Scientist: A tyrosine sits exposed in a loop on this target, with a proline two residues along and a serine on either side of that proline. What does a binder need to put against them? The target is a bacterial chorismate mutase, an enzyme on the route to phenylalanine and tyrosine.
Target sequence: MDIDDWRIEIDRIDEQLVDLLNQRSRCAIEIGRVKRALGMPVYSPSREKEVIEHVTRFNGGPLDPDAVRRLFERIIDESRRIERVTVEREAEEGRAESSGRSDKGASARAKRKR
Starting binder, a minibinder of 83 residues: SLEEKIIEILEEYFGDDAEEVKKETIEKYKKKGIDFSDDEVWFQIAYEMVPELAKGIDDDDLEFNVYKKLRALYAENLKEKAQ

Co-folded model of the target and the binder:
Amino acid sequence: MDIDDWRIEIDRIDEQLVDLLNQRSRCAIEIGRVKRALGMPVYSPSREKEVIEHVTRFNGGPLDPDAVRRLFERIIDESRRIERVTVEREAEEGRAESSGRSDKGASARAKRKR
Amino acid sequence: SLEEKIIEILEEYFGDDAEEVKKETIEKYKKKGIDFSDDEVWFQIAYEMVPELAKGIDDDDLEFNVYKKLRALYAENLKEKAQ
Repeated sequence: MDIDDWRIEIDRIDEQLVDLLNQRSRCAIEIGRVKRALGMPVYSPSREKEVIEHVTRFNGGPLDPDAVRRLFERIIDESRRIERVTVEREAEEGRAESSGRSDKGASARAKRKR
Repeated sequence: SLEEKIIEILEEYFGDDAEEVKKETIEKYKKKGIDFSDDEVWFQIAYEMVPELAKGIDDDDLEFNVYKKLRALYAENLKEKAQ
């Protein structure tokens, strides 16, 4: 295989990674909704530590354990951000309807193409 | 105390606003009946404060830098409790 063949394979793998990250993010959002409905704290540092330990143990290389830890710390932080943004956007849409604000949001939604 | 260590981290990044947001967040948790004797609760409070304190700051990496500091404190706290 030449360099271009390897780059095609990486592109295919990256598409799978993005799909899996979004699936993971949807799970995190749904878990957050359940915790909020039950009055539980959404953040669980002990659970986040367990996730990091699990993926580090699962890792067969060539990434070293510290690389896996750093990647998953960012994945967890980004998942926390998107859960918060989703909840805030839903709350803002409810206030905009009742307050009569004319932010239709159509251009922002139309620009999000993937 | 954990509370003091957490507020020191947050004040380093966000200044005096951290103390007021802490008080508001503590009151919210008290209304939920949360047990403050559990060290986990203080980290939950800290993690909830970060996005509130970061509002209006145009620096996407700021929150993640703060979470890195909080994770380090959490690991240190677990080691101290294991002794």

Colleague: That tyrosine is the target's Y43, and the proline is its P45, between S44 and S46. In the starting model, the binder's helix 3 lies here: its F43 packs on the target's P45, its Y47 on Y43, and its E40 hydrogen-bonds to S44 and S46. Helix 4 runs past the target's charged helices, near R74, D77 and R80. All of this is computed: the structures are models, and each outcome is a predicted shift in binding that nobody has measured.

Scientist: Start with the binder's E40, then. The first trial is E40W, a large aromatic in place of a small acid. What happens?

Colleague: It is less likely to bind, by the model. E40 packs on the target's P45 and S46 and hydrogen-bonds to both serines. With W40 the model doesn't settle on a reliable pose, so its contacts can't be read. Perhaps tryptophan can't replace the acid's polar role beside the serines. The parent sequence stays as it was.

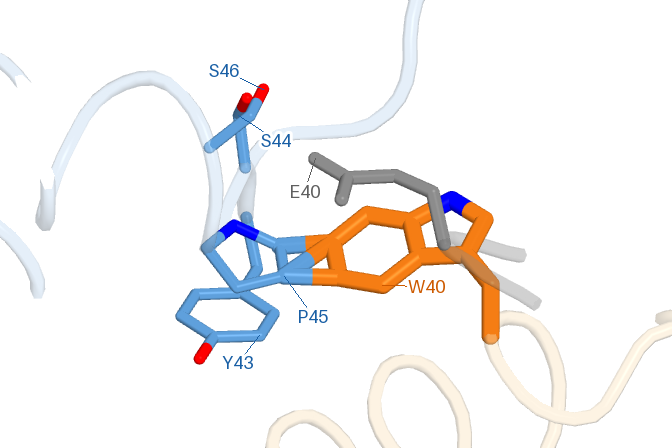
E40W in close-up, with the old side chain gray, the new one orange, and the target's Y43, S44, P45 and S46 blue. The close-ups each come from a single predicted structure, whose polar contacts are dashed; some don't hold up in repeat predictions, and the text doesn't count them.

Scientist: The next trial pairs K32M on helix 2 with Y47A on helix 3. K32 lies near the target's G39, and Y47 packs on the target's Y43 and R80. Is that a fair exchange?

Colleague: The pair scores above the parent sequence in the predictions, and both edits carry forward. M32 now packs on the target's G39, which K32 hardly reached. A47 keeps Y43 but gives up R80. Nearby, the binder's Y67 moves from the target's D77 to Y43, and Y74 loses K49. A greasy methionine may suit that loop better than a charged lysine, but the edits came together, so neither can take the credit.

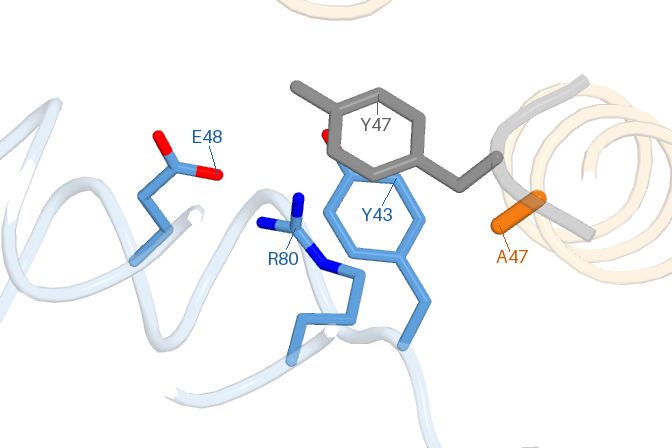
Y47A in close-up, with the target's Y43, E48 and R80.

Scientist: Now F43P, in the middle of helix 3. F43 packs on the target's Y43 and P45, and proline often disturbs a helix.

Colleague: The model calls it level with the parent sequence, which is kept. P43 still packs on both target residues. Elsewhere the changes go both ways: the binder's E63 gains a salt bridge with the target's R81, while R71 loses one with E73 and Y74 loses P45. Those may roughly cancel.

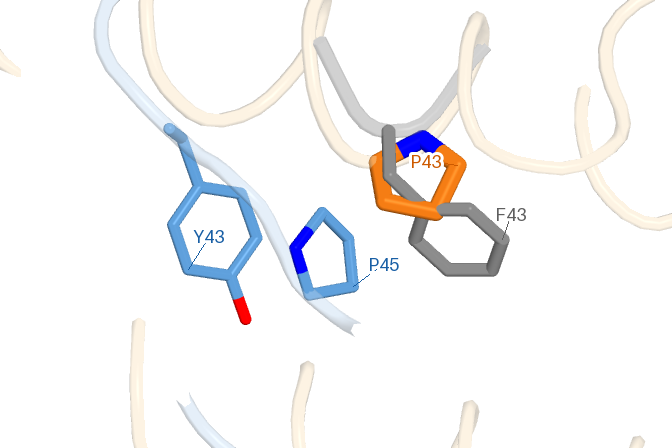
F43P in close-up, with the target's Y43 and P45.

Scientist: Another double trial: E40V plus F64R. In the parent sequence E40 packs on the target's P45 and hydrogen-bonds to S46, while F64, on helix 4, packs on R74 and D77.

Colleague: It scores far below the parent sequence, by the model, and is dropped. There is no dependable pose, so the new contacts are unknown. Valine can't hydrogen-bond through its side chain, which may hurt near S46, but this trial can't divide the blame between the two edits.

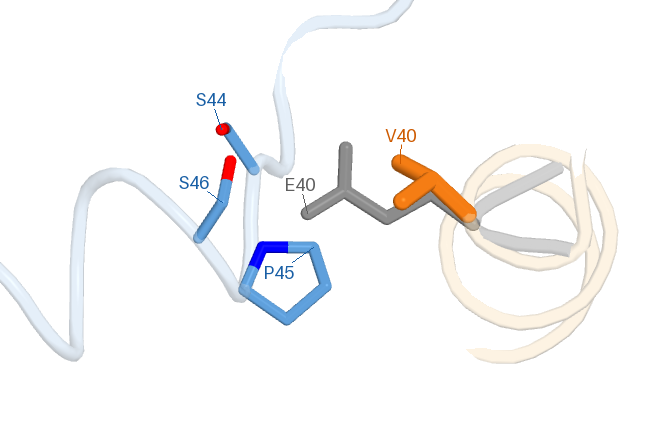
E40V laid onto the earlier design's pose, with the target's S44, P45 and S46.

Scientist: What about E40L plus L78I? L78 is near the end of helix 4, packing on the target's K49.

Colleague: Much less likely to bind, by the model, so the parent sequence stands. Neither L40 nor I78 holds a steady contact with the target, and the whole pose shifts. The binder's Y29 loses the target's P41, though Y74 picks up K49. Leucine is about as large as glutamate but has no polar group for S46, a possible part of the problem.

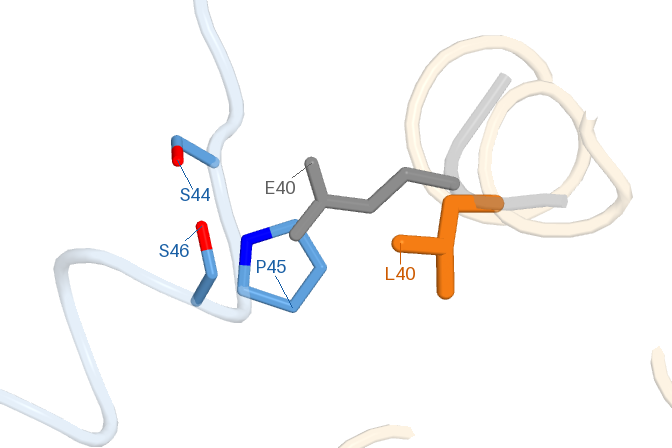
E40L in close-up, with the target's S44, P45 and S46.

Scientist: E40D keeps the negative charge and shortens the side chain. Is charge enough?

Colleague: Not in the predictions: it scores below the parent sequence, which remains. D40 only grazes the target's P45 and S46, and the hydrogen bond to S46 is gone. The likely reason is reach, since aspartate is one carbon shorter.

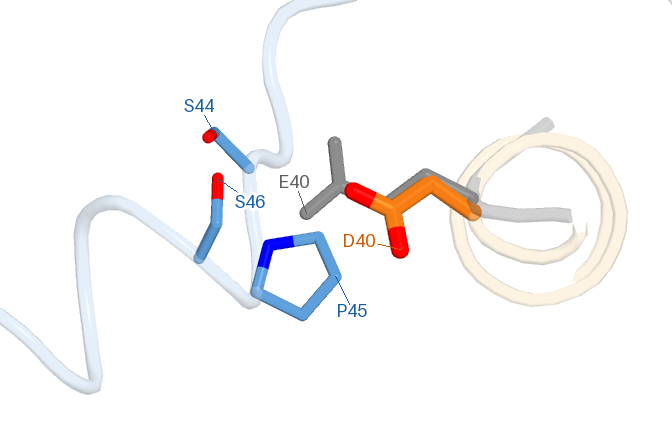
E40D in close-up, with the target's S44, P45 and S46.

Scientist: Back to F43, this time as F43W. Does a bigger aromatic get more from the target's Y43 and P45?

Colleague: The edit is less likely to bind, by the model, and isn't kept. W43 packs on the same two residues, but its neighbors suffer: the binder's Y29 and I34 both lose the target's P41, and E40 loses P45. New contacts from Q44 to Y43 and from Y74 to K49 don't make up for it. Tryptophan's extra bulk may be crowding the others.

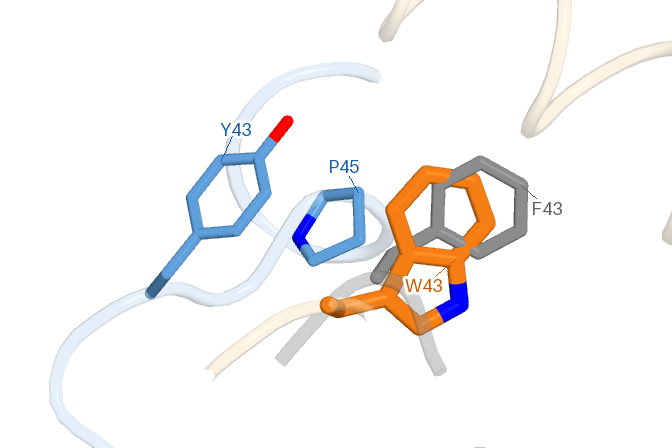
F43W in close-up, with the target's Y43 and P45.

Scientist: E40Q has glutamate's length without its charge. How does it fare?

Colleague: It scores below the parent sequence in the model, so E40 stays. Q40 has only a marginal contact with the target's P45, and the hydrogen bond to S46 disappears. Length alone doesn't seem to be enough either; the negative charge probably helps.

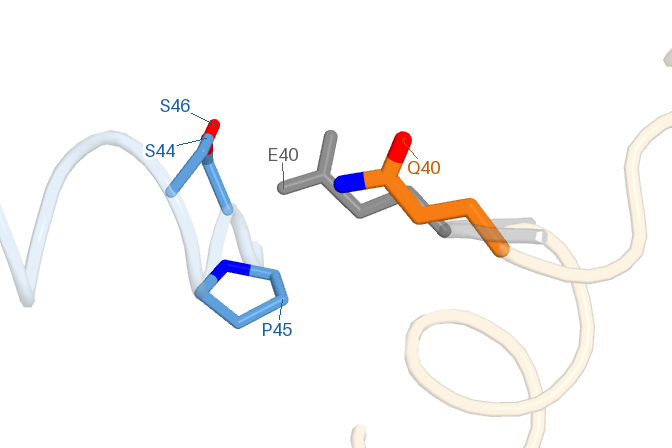
E40Q in close-up, with the target's S44, P45 and S46.

Scientist: Consider A47R on helix 3. The small A47 packs on the target's Y43, and arginine would bring length and a positive charge.

Colleague: No real change in predicted binding, so the parent sequence is kept. R47 gains plenty: a hydrogen bond to the target's Y43 and salt bridges with its E48 and D77. But it also sits near R80, a like charge, while the binder's Y67 loses Y43 and R80, and R71 loses its salt bridge with E73. The new contacts may simply be paid for by the old.

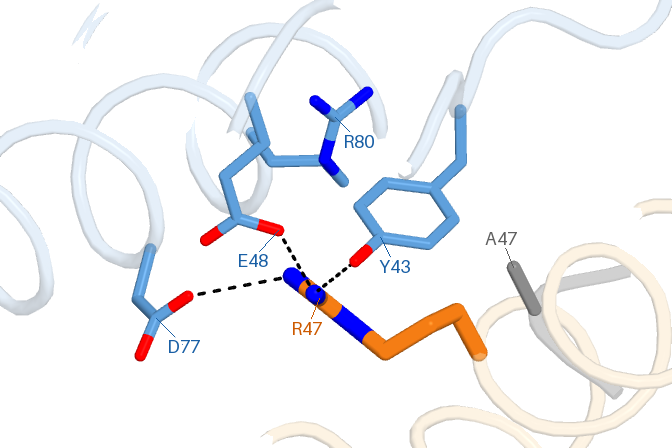
A47R in close-up, with the target's Y43, E48, D77 and R80.

Scientist: E40R plus F64L is next. One edit reverses a charge, and the other swaps an aromatic for a smaller greasy side chain.

Colleague: The pair is far less likely to bind, by the model, and neither edit is retained. Again no trustworthy pose emerges, so the loss can't be traced to particular contacts or to one edit. Reversing the charge at 40 is a plausible contributor.

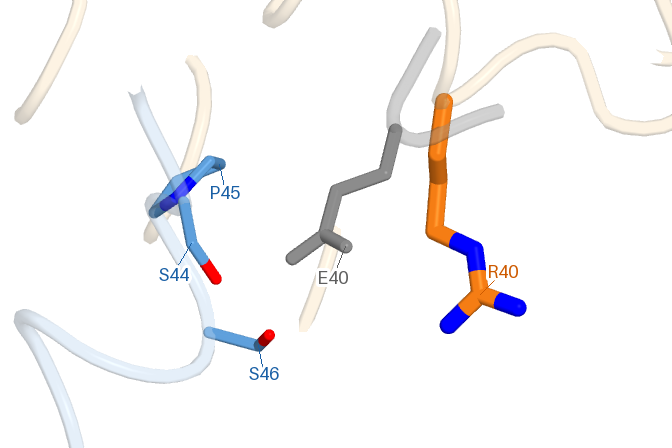
E40R laid onto the earlier design's pose, with the target's S44, P45 and S46.

Scientist: F64E changes position 64 alone. The target offers R74 there, but also D77 and E78.

Colleague: It scores far below the parent sequence, by the model, and F64 remains. The pose is unreliable, so there are no contacts to compare. One inference is that a negative side chain is repelled by the acids, D77 and E78, more than R74 can offset.

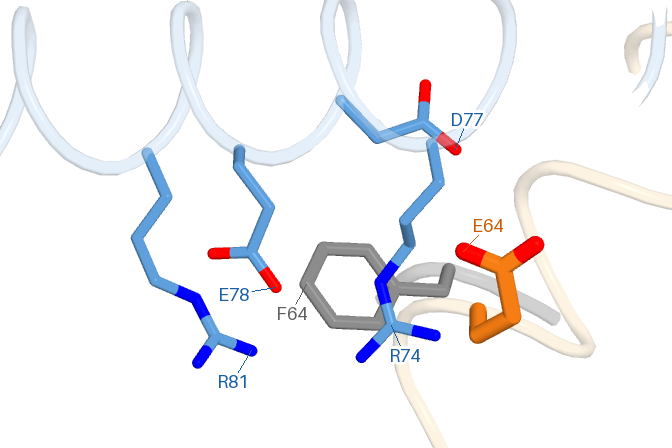
F64E laid onto the earlier design's pose, with the target's R74, D77, E78 and R81.

Scientist: L78V trims the residue that packs on the target's K49. Does so small a cut matter?

Colleague: By the model, yes: it is less likely to bind, and L78 stays. V78 has no steady contact with the target. Valine is shorter, so it may not reach K49.

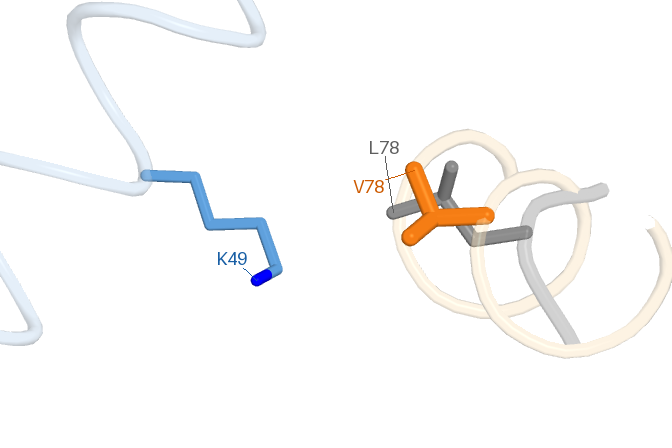
L78V in close-up, with the target's K49.

Scientist: Y67N, on helix 4, replaces a large aromatic that packs on the target's Y43 and R80 with a small polar residue.

Colleague: It scores above the parent sequence in the predictions and carries forward. N67 packs on the target's D77 and hydrogen-bonds to it. There are costs: D60 loses its salt bridge with R81, and R71 trades its salt bridge with E73 for a hydrogen bond to that residue's backbone. A polar partner for the charged D77 may be worth more than the aromatic packing.

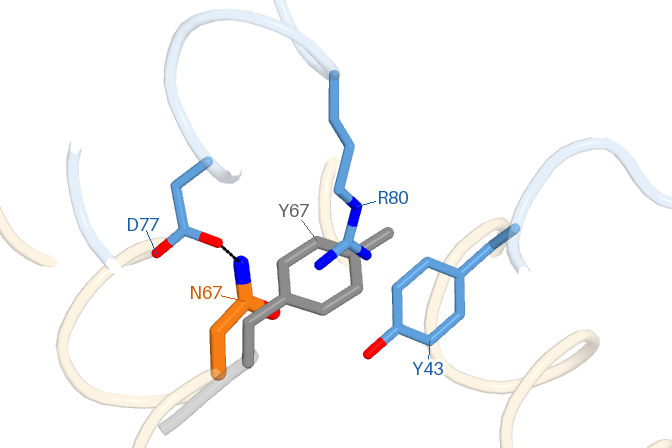
Y67N in close-up, with the target's Y43, D77 and R80.

Scientist: Then I34S plus E40I. I34 is a loop residue on the target's P41, and E40 now hydrogen-bonds to both S44 and S46.

Colleague: Far less likely to bind, by the model, so both are dropped. S34 has no steady contact. I40 still packs on P45 but loses both serines, and the binder's F43 loses P45 as well. A small polar side chain gives P41 little to pack on, and isoleucine can't hydrogen-bond to serines, but the two effects can't be separated.

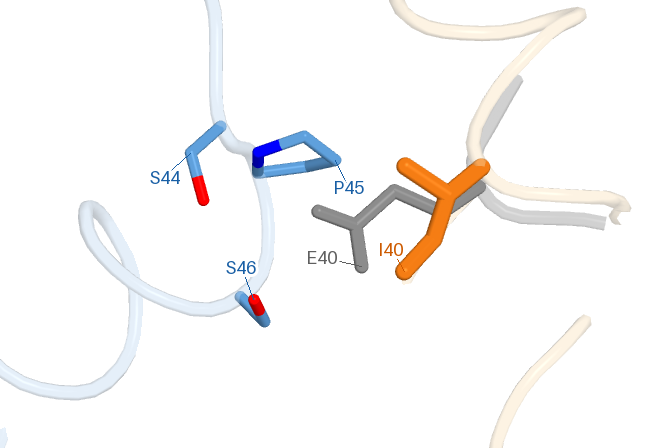
E40I in close-up, with the target's S44, P45 and S46.

Scientist: F64H returns to helix 4, where F64 packs on the target's R74 and D77. Can a polar aromatic work there?

Colleague: It scores above the parent sequence, by the model, and is carried forward. H64 packs on the target's E73 and R74 and hydrogen-bonds to D77, though R71 loses its hydrogen bond to the backbone of E73. Histidine likely helps by staying a flat ring while offering D77 a polar partner.

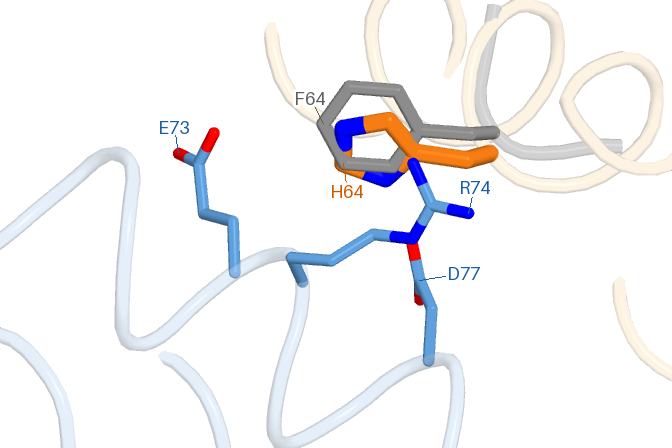
F64H in close-up, with the target's E73, R74 and D77.

Scientist: And A75E, also on helix 4? A75 has no steady contact, and the target's K49 is in range.

Colleague: About even with the parent sequence in the predictions, so it isn't adopted. E75 does form a salt bridge with K49. The contacts don't explain why that brings no gain; perhaps the bridge is too exposed to water to add much.

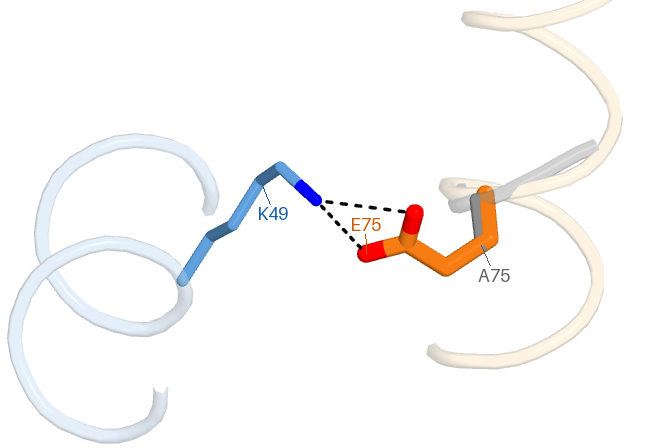
A75E in close-up, with the target's K49.

Scientist: So which design comes out on top?

Colleague: The one carrying K32M, Y47A, F64H and Y67N. It is predicted to be far more likely to bind than the starting design, with a confident modelled interface.
Final design: SLEEKIIEILEEYFGDDAEEVKKETIEKYKKMGIDFSDDEVWFQIAAEMVPELAKGIDDDDLEHNVNKKLRALYAENLKEKAQ

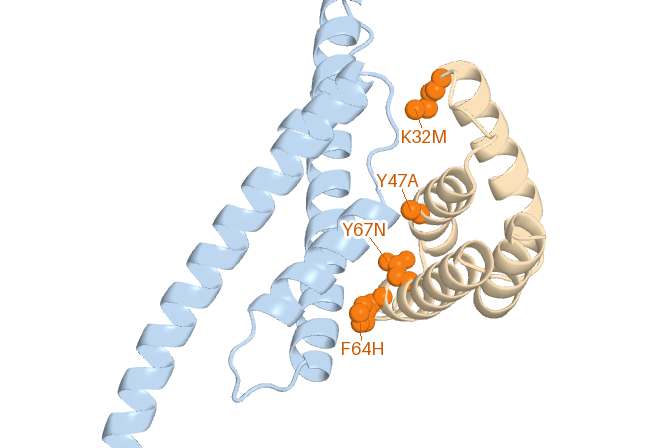
The whole final complex, with the target pale blue, the binder pale orange, and the side chains that differ from the start as orange spheres.

Scientist: What does this target want from a binder, then?

Colleague: The predictions favor glutamate at 40, against the target's S44, P45 and S46. Shortening it, removing its charge or swapping in tryptophan each scores lower alone; valine, leucine, isoleucine and arginine fall far lower, but always alongside a second edit. At 43, facing Y43 and P45, phenylalanine or proline does equally well, while tryptophan looks too big.

Near D77, they favor polar side chains that can hydrogen-bond: histidine at 64 and asparagine at 67. Avoid an acid at 64. Keep leucine at 78 for K49, since valine loses that contact. A greasy residue at 34 suits P41, though serine was tried only together with E40I. Position 47 is tolerant, with alanine and arginine level, and methionine at 32 is favored only as part of a pair. Finally, a new salt bridge is no guarantee: those added at 47 and 75 bring no predicted gain.